Fitting a minibinder to the charges and loops of a RidA protein

How can one small protein complement both a charged helix and an irregular loop? Charged side chains are already comfortable in water and need well-placed partners, while loops offer backbone groups and small nonpolar patches that call for a close fit. A site on a RidA family protein from Actinomycetes presents both problems to a 70-residue minibinder. All structures and binding effects described here come from computation, and none has been measured in a laboratory.

The target sequence: MTDKHETTTETEHETAGIDRINPEGLHATPGYHHITVVEAGRTAYLSGQCPLDLSGEVVGKGDLDAQIDQVAANALTALNAVGAGPEHVVRSLIHVVSSDEKVLARAWDRLNESVIASAFSTASTLIGVAQLGYPGQLVEVDLTAALPR

The starting binder: SLSSMEGLSPAELERLKRRYRRRYKWFLEALEKAGAKTPEEIAKVAERFMDMMVMTAEEFEDMMELNLQQ

Predicted starting complex, target first:
């Protein structure tokens, strides 16, 4: 095995111009980083992604896991539309309709299992909310991406 | 045995295994950050980790057992 091979190829996909920092004086985190620092460049601010299909219908009413999967797919589509991927995400906000900590933890796990999992290594906020905008909507994810050059 | 994994379909089992592998990685990172060396120090990190991830002791033990096996 060689450090040069691993460093050259895989590092370029993950972190060009994006530094994720957990400083010594802050607590350990489950996957996210306390701080994300971004070099100057173009930034994409995505609207909150909702679990709607192309017809505008909420997918998987009453099924948080199905809704998370749909939100992740929609977010990936939006990122790809501007030439970005989940690894370019520098800020994530996660809203879940629940007051139950167990439900929030499950949502975090599911997002970290999803097609946009690498989006959640960045500066992240997870909150429970009383309601979201679409009837039956259980989850919404807001992403900001630093676009590749 | 791995009680939280019994009765799951193959797809559910694989998803739960991936979840436990990821949580174990986060636990190891927490141990490293704390510089936990002694059993007492490790136990304190484990307790905080279980609170943070909203895990029962049984779930935590299953995660550890899965990840300490080959």
């Amino acid at each position: 095995m060689t450090d040069k091979h691993e460093t050259t190829t895989e590092t370029e996909h993950e972190t060009a111009g994006i530094d994720r920092i957990n400083p010594e004086g802050l607590h350990a985190t489950p996957g996210y980083h306390h701080i994300t620092v971004v070099e100057a460049g173009r930034t994409a601010y995505l609207s909150g992604q909702c679990p709607l299909d192309l017809s505008g219908e909420v997918v998987g009413k009453g099924d948080l896991d199905a809704q998370i999967d749909q939100v992740a797919a929609n977010a990936l589509t939006a990122l790809n539309a501007v030439g970005a991927g989940p690894e370019h995400v520098v800020r994530s906000l996660i809203h879940v309709v629940s007051s139950d900590e167990k439900v929030l933890a499950r949502a975090w796990d599911r997002l970290n299992e999803s097609v946009i999992a690498s989006a959640f290594s960045t500066a992240s906020t997870l909150i429970g909310v009383a309601q979201l905008g679409y009837p039956g909507q259980l989850v919404e994810v807001d992403l900001t991406a630093a676009l590749p050059r | 045995s791995l009680s939280s994994m019994e009765g799951l379909s193959p797809a559910e089992l694989e998803r739960l295994k991936r979840r436990y592998r990821r949580r174990y990685k986060w636990f190891l990172e927490a141990l490293e950050k704390a510089g936990a060396k002694t059993p007492e120090e490790i136990a304190k990190v484990a307790e905080r980790f279980m609170d943070m991830m909203v895990m029962t002791a049984e779930e935590f033990e299953d995660m550890m057992e899965l990840n300490l096996q080959q």

The binder's first helix runs past the target's acidic D109 and E113 and reaches the loops around P23 and P30. Each design is built on the best design so far and compared with it, and every replacement is in the binder.

Is the R19→F + M52→R variant a stronger binder than the starting design? No, it is predicted to be far weaker, with no reliable bound arrangement. In the first helix, R19 forms salt bridges with the target's D109 and E113, which phenylalanine cannot do. In the second, M52 rests against the target's P30, a nonpolar ring that offers arginine no countercharge. Either replacement could be responsible, and both are dropped.

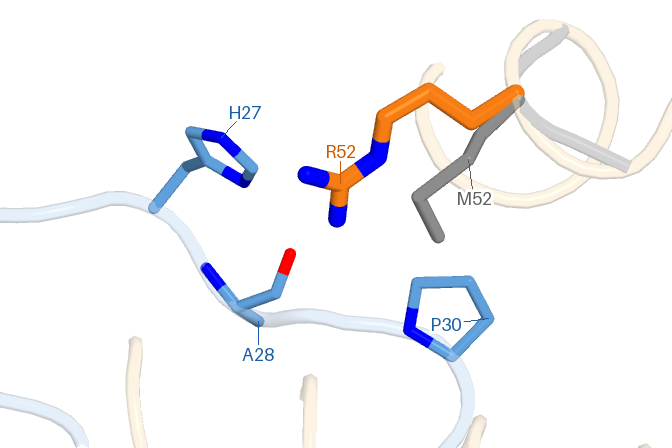
M52→R, overlaid on the earlier design's pose near target H27, A28 and P30, with the old side chain gray, the new one orange and target residues blue. Each close-up shows one of several predicted models, with close polar atoms joined by dashes; the text goes by what most predictions agree on, which may be fewer bonds.

Is complex formation favored or disfavored by R23→H + K33→Y? Favored, according to the model. In the first helix, H23 trades arginine's salt bridge with the target's D109 for a hydrogen bond. Y33 keeps lysine's hydrogen bonds to the backbone of target P23 and L26, and extends its packing from H27 and A28 to N22, P23 and L26 as well. A broad ring with a hydroxyl tip plausibly suits this loop, though the two replacements share the credit. Binder R22 also gains a salt bridge and a backbone hydrogen bond with D109, while a few contacts elsewhere lapse. This becomes the best design so far.

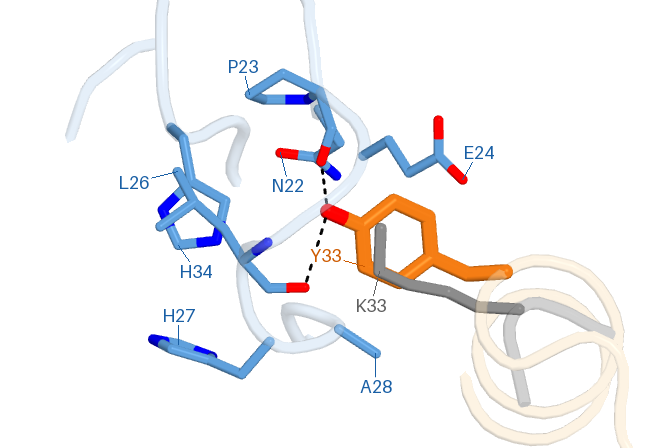
K33→Y beside target N22, P23, E24, L26, H27, A28 and H34.

Suppose H23→K + Y33→K were present. Would this become a poorer binder? Yes, a far poorer one in the prediction, which finds no convincing complex. Lysine at 23 could in principle still pair with the target's D109, but lysine at 33 lacks the ring that covers the loop from N22 to A28. The lost ring is a reasonable suspect, although this pair alone cannot settle it. H23 and Y33 stay.

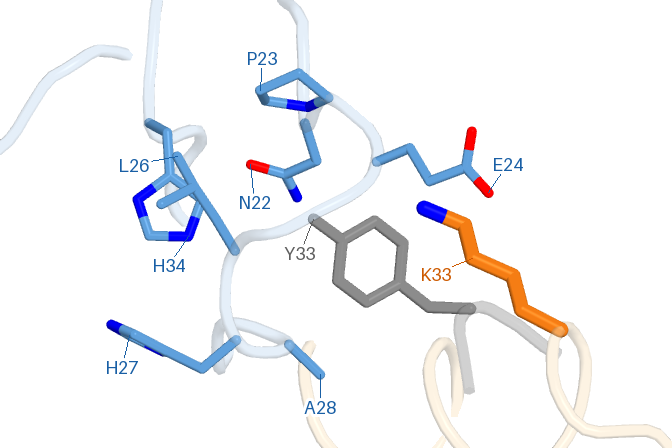
Y33→K, overlaid on the earlier design's pose beside the target loop that includes P23, L26, H27 and A28.

Does R15→E + R19→H make the binder bind better? No, predicted binding is much worse. In the first helix, R15 touches the target's E113 but lies near the positive R110. Glutamate turns that repulsion into a salt bridge, only to put its own negative charge beside E113. H19 hydrogen-bonds to D109 but loses arginine's salt bridges to both acids. Removing two positive charges next to an acidic patch probably costs more than the new bridge returns, and the arginines are kept.

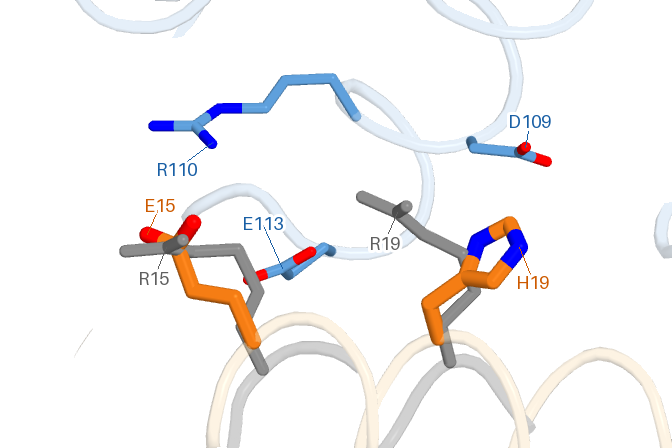
R15→E + R19→H with target D109, R110 and E113.

What happens to affinity when R19→Y is introduced? Predicted affinity falls sharply, and the binder no longer has a dependable position on the target. Tyrosine can donate a hydrogen bond, but it has no positive charge to share between the target's D109 and E113. This single replacement suggests that the double salt bridge is central, which fits the phenylalanine and histidine designs too. R19 remains.

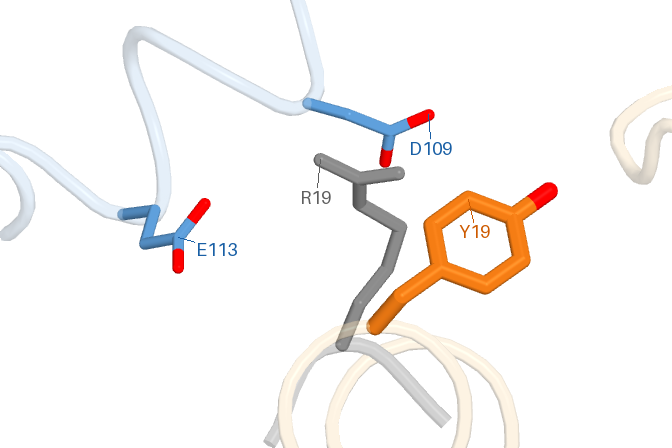
R19→Y near target D109 and E113.

Is the A57→E variant a stronger binder than the best design so far? No, the two are predicted to be about equivalent. Position 57, in the third helix, makes no lasting target contact with either side chain, so the added charge probably just meets water. Binder R22 loses its hydrogen bond to the target's D109 backbone at no evident cost. The replacement is not kept.

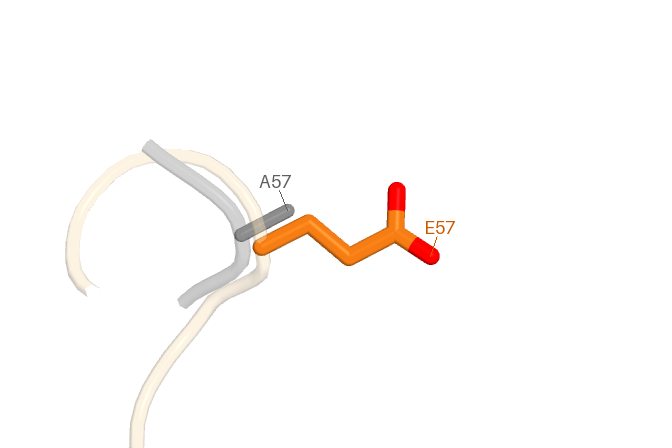
A57→E, with no target residue close enough to be drawn.

Is complex formation favored or disfavored by R48→S? Neither, as computed formation is essentially unaffected. Neither arginine nor serine at this second-helix position touches the target consistently, so an arginine here seems to matter little compared with one facing the acids. The design keeps R48.

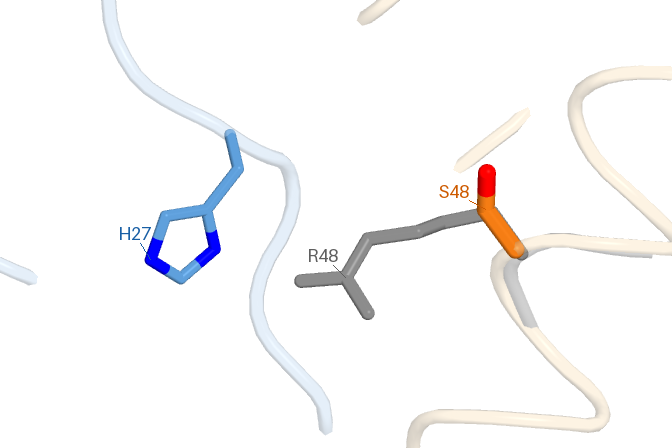
R48→S with target H27.

Suppose H23→K were present on its own. Would binding suffer? No, it is expected to be about as good as before. Lysine replaces histidine's hydrogen bond to the target's D109 with a salt bridge, while binder R22 gives up its bonds to D109 and leans against E113. Position 23 apparently accepts either kind of partner for the acid, which points to Y33→K as the main trouble in the earlier double lysine design. H23 is retained.

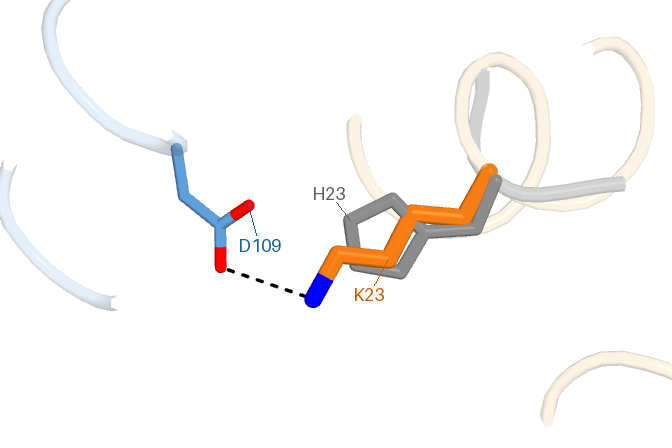
H23→K beside target D109.

Does M53→F improve binding? No, it is predicted to make binding much worse, leaving no credible docking. M53, in the second helix, lies against the target's P30. Phenylalanine is also nonpolar, but its wide, rigid ring may not fit where a flexible methionine can bend into place. M53 stays.

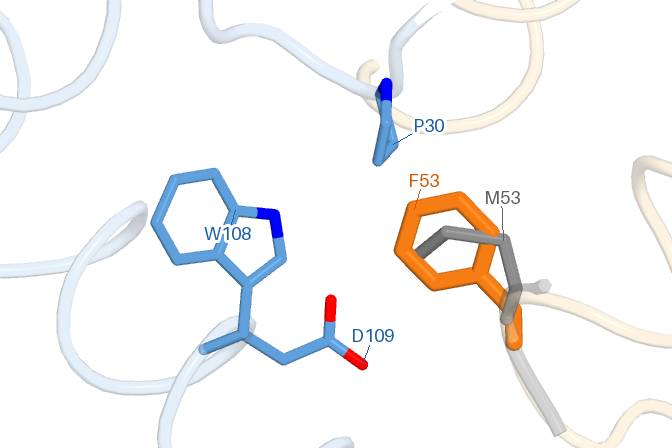
M53→F among target P30, W108 and D109.

What happens to affinity with R22→Y? It drops steeply in the prediction, and no well-defined complex emerges. From the first helix, R22 forms salt bridges with the target's D109 and E113, hydrogen-bonds to the D109 backbone and touches N112. Tyrosine both removes the charge and brings a bulky ring, and this design cannot say which matters. It is set aside.

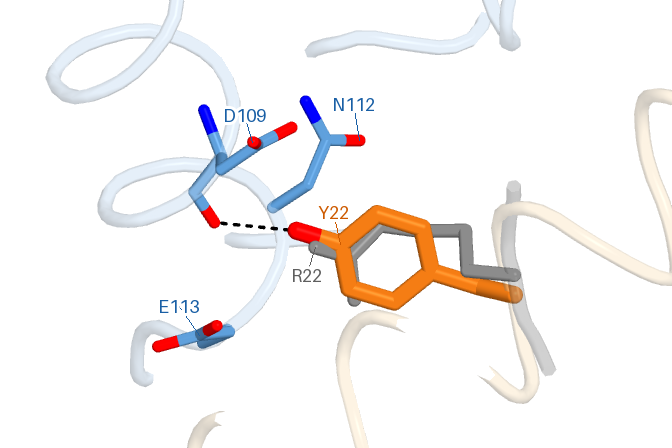
R22→Y near target D109, N112 and E113.

Is the W26→L + A30→I variant a stronger binder? No, it is modeled as far weaker, without a trustworthy binding mode. W26, in the first helix, spans the target's P30, G31, W108 and N112, while binder A30, a turn further along, only grazes target A28. Leucine may leave a gap and isoleucine may crowd the loop, but the pair does not separate these effects. Neither is carried forward.

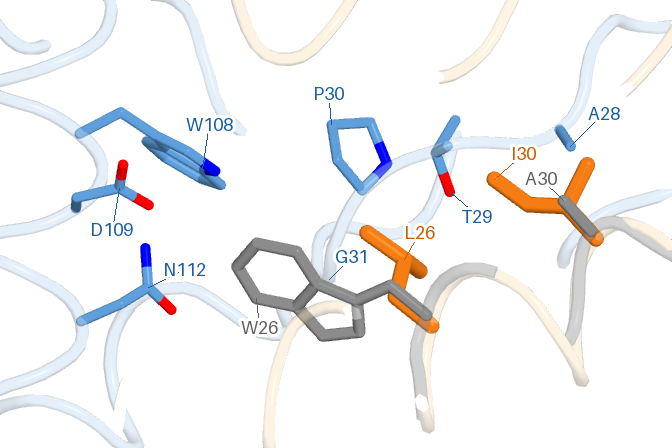
W26→L + A30→I, overlaid on the earlier design's pose near target A28, P30, G31, W108 and N112.

Is complex formation favored or disfavored by R15→F? Disfavored, the model says. Phenylalanine removes the repulsion with the target's R110, but also loses the contact with E113 and finds no stable substitute. Binder R18 picks up a salt bridge to E113 as R19 loses its own. Arginine at 15 seems useful despite its positive neighbor, so it stays.

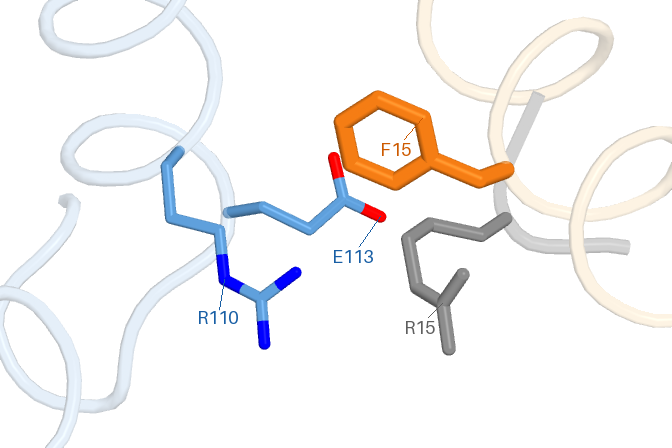
R15→F near target R110 and E113.

Suppose W26→L were present alone. Would this be a poorer binder? Yes, it is predicted to be poorer. Leucine still reaches the target's P30, but not G31, W108 or N112. Binder R15 and R22 also lose contacts with the acids, although M52 gains one with target T29. Tryptophan's large flat surface probably ties the target's loop and helix into one patch. The setback is smaller than with both replacements, suggesting that A30→I added harm there. W26 is kept.

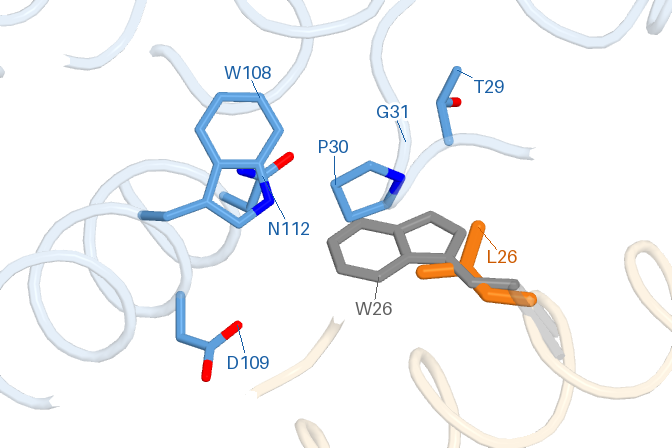
W26→L among target T29, P30, G31, W108, D109 and N112.

Does M53→G help binding? No, computed binding is much worse, and the binder's placement becomes uncertain. Glycine leaves no side chain to meet the target's P30 and may loosen the second helix. Together with the phenylalanine result, this suggests that the spot needs filling with something of methionine's size and flexibility. M53 stays again.

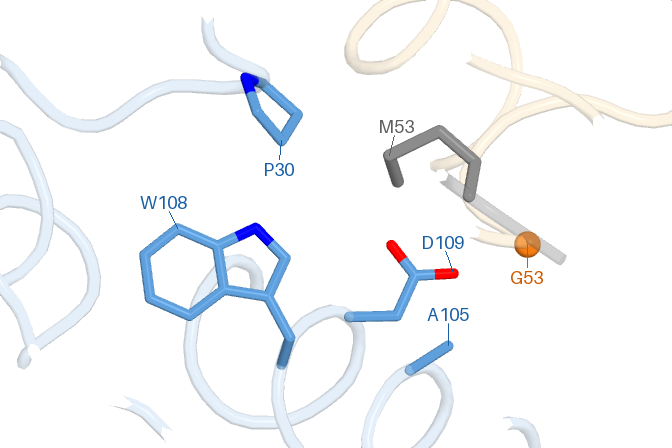
M53→G near target P30, A105, W108 and D109.

What happens to affinity when R22→I is introduced? Predicted affinity rises. Isoleucine gives up arginine's salt bridges and hydrogen bond and only brushes the target's N112 and E113. Meanwhile, binder R18 settles against E113 and hydrogen-bonds to its backbone, and R15 touches target R110. Charge at 22 is evidently dispensable, so tyrosine's problem was more likely its bulk or shape. A compact side chain may let the neighboring arginines sit better. This is now the best design so far.

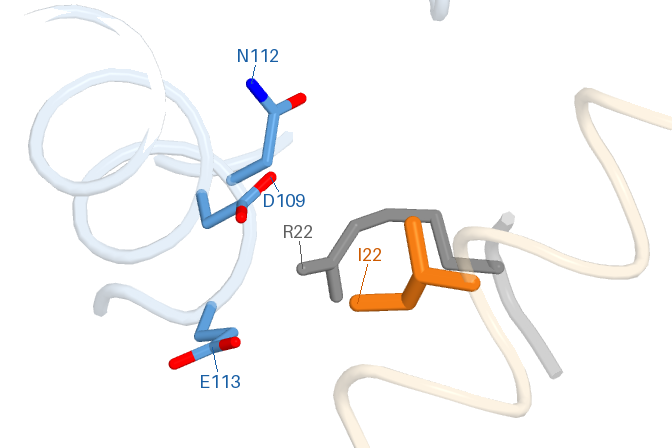
R22→I beside target D109, N112 and E113.

Is the L66→F variant a stronger binder than the best design so far? Yes, it is predicted to be stronger. Neither leucine nor phenylalanine at this third-helix position holds a contact with the target, so the interface does not explain the gain. Better packing within the binder is one untested possibility. The replacement is kept.

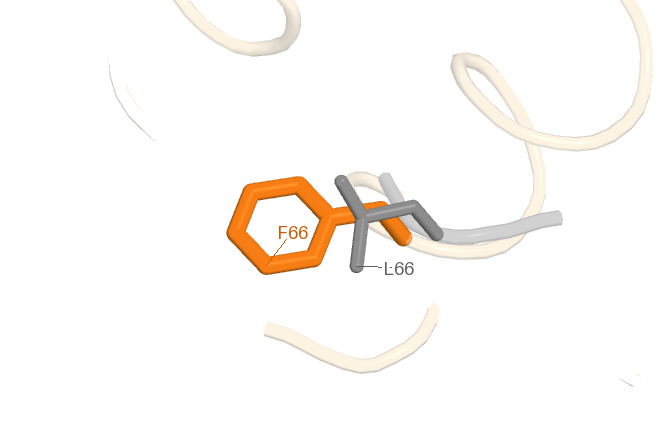
L66→F, with no target residue near enough to be shown.

The best design overall carries R22→I + R23→H + K33→Y + L66→F. It is predicted to bind far better than the starting design, with a confidently modeled interface.

Its sequence: SLSSMEGLSPAELERLKRRYRIHYKWFLEALEYAGAKTPEEIAKVAERFMDMMVMTAEEFEDMMEFNLQQ

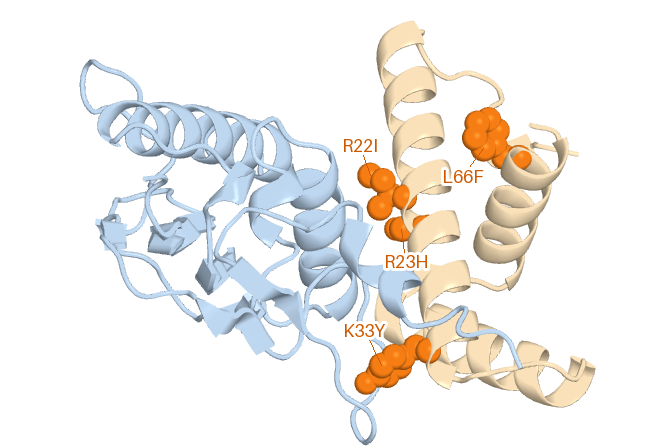
The whole final complex, with the target pale blue, the binder pale orange and the side chains that differ from the start as orange spheres.

What does this target want from a binder? At its acidic helix, the predictions favor arginine at binder position 19 to bridge D109 and E113, arginines at 15 and 18 beside E113, and histidine or lysine at 23 to meet D109. Position 22 does best with compact isoleucine. At the loops, they favor tryptophan at 26 to span target P30 and W108, flexible methionine at 53 against P30, and tyrosine at 33 to cover the loop while hydrogen-bonding to its backbone. Phenylalanine at 66 is favored for reasons the contacts leave open. Binder M52, V54 and E59 also contribute contacts, with target P30, the E101 to R106 stretch and K102 respectively, but none was varied alone.

The predictions argue against aromatic rings at 15, 19, 22 or 53, against shrinking the side chains at 26 or 53, and against stripping positive charge from 15 and 19. Changing the charge at 48 or 57, where the binder makes no lasting contact, is expected to do little.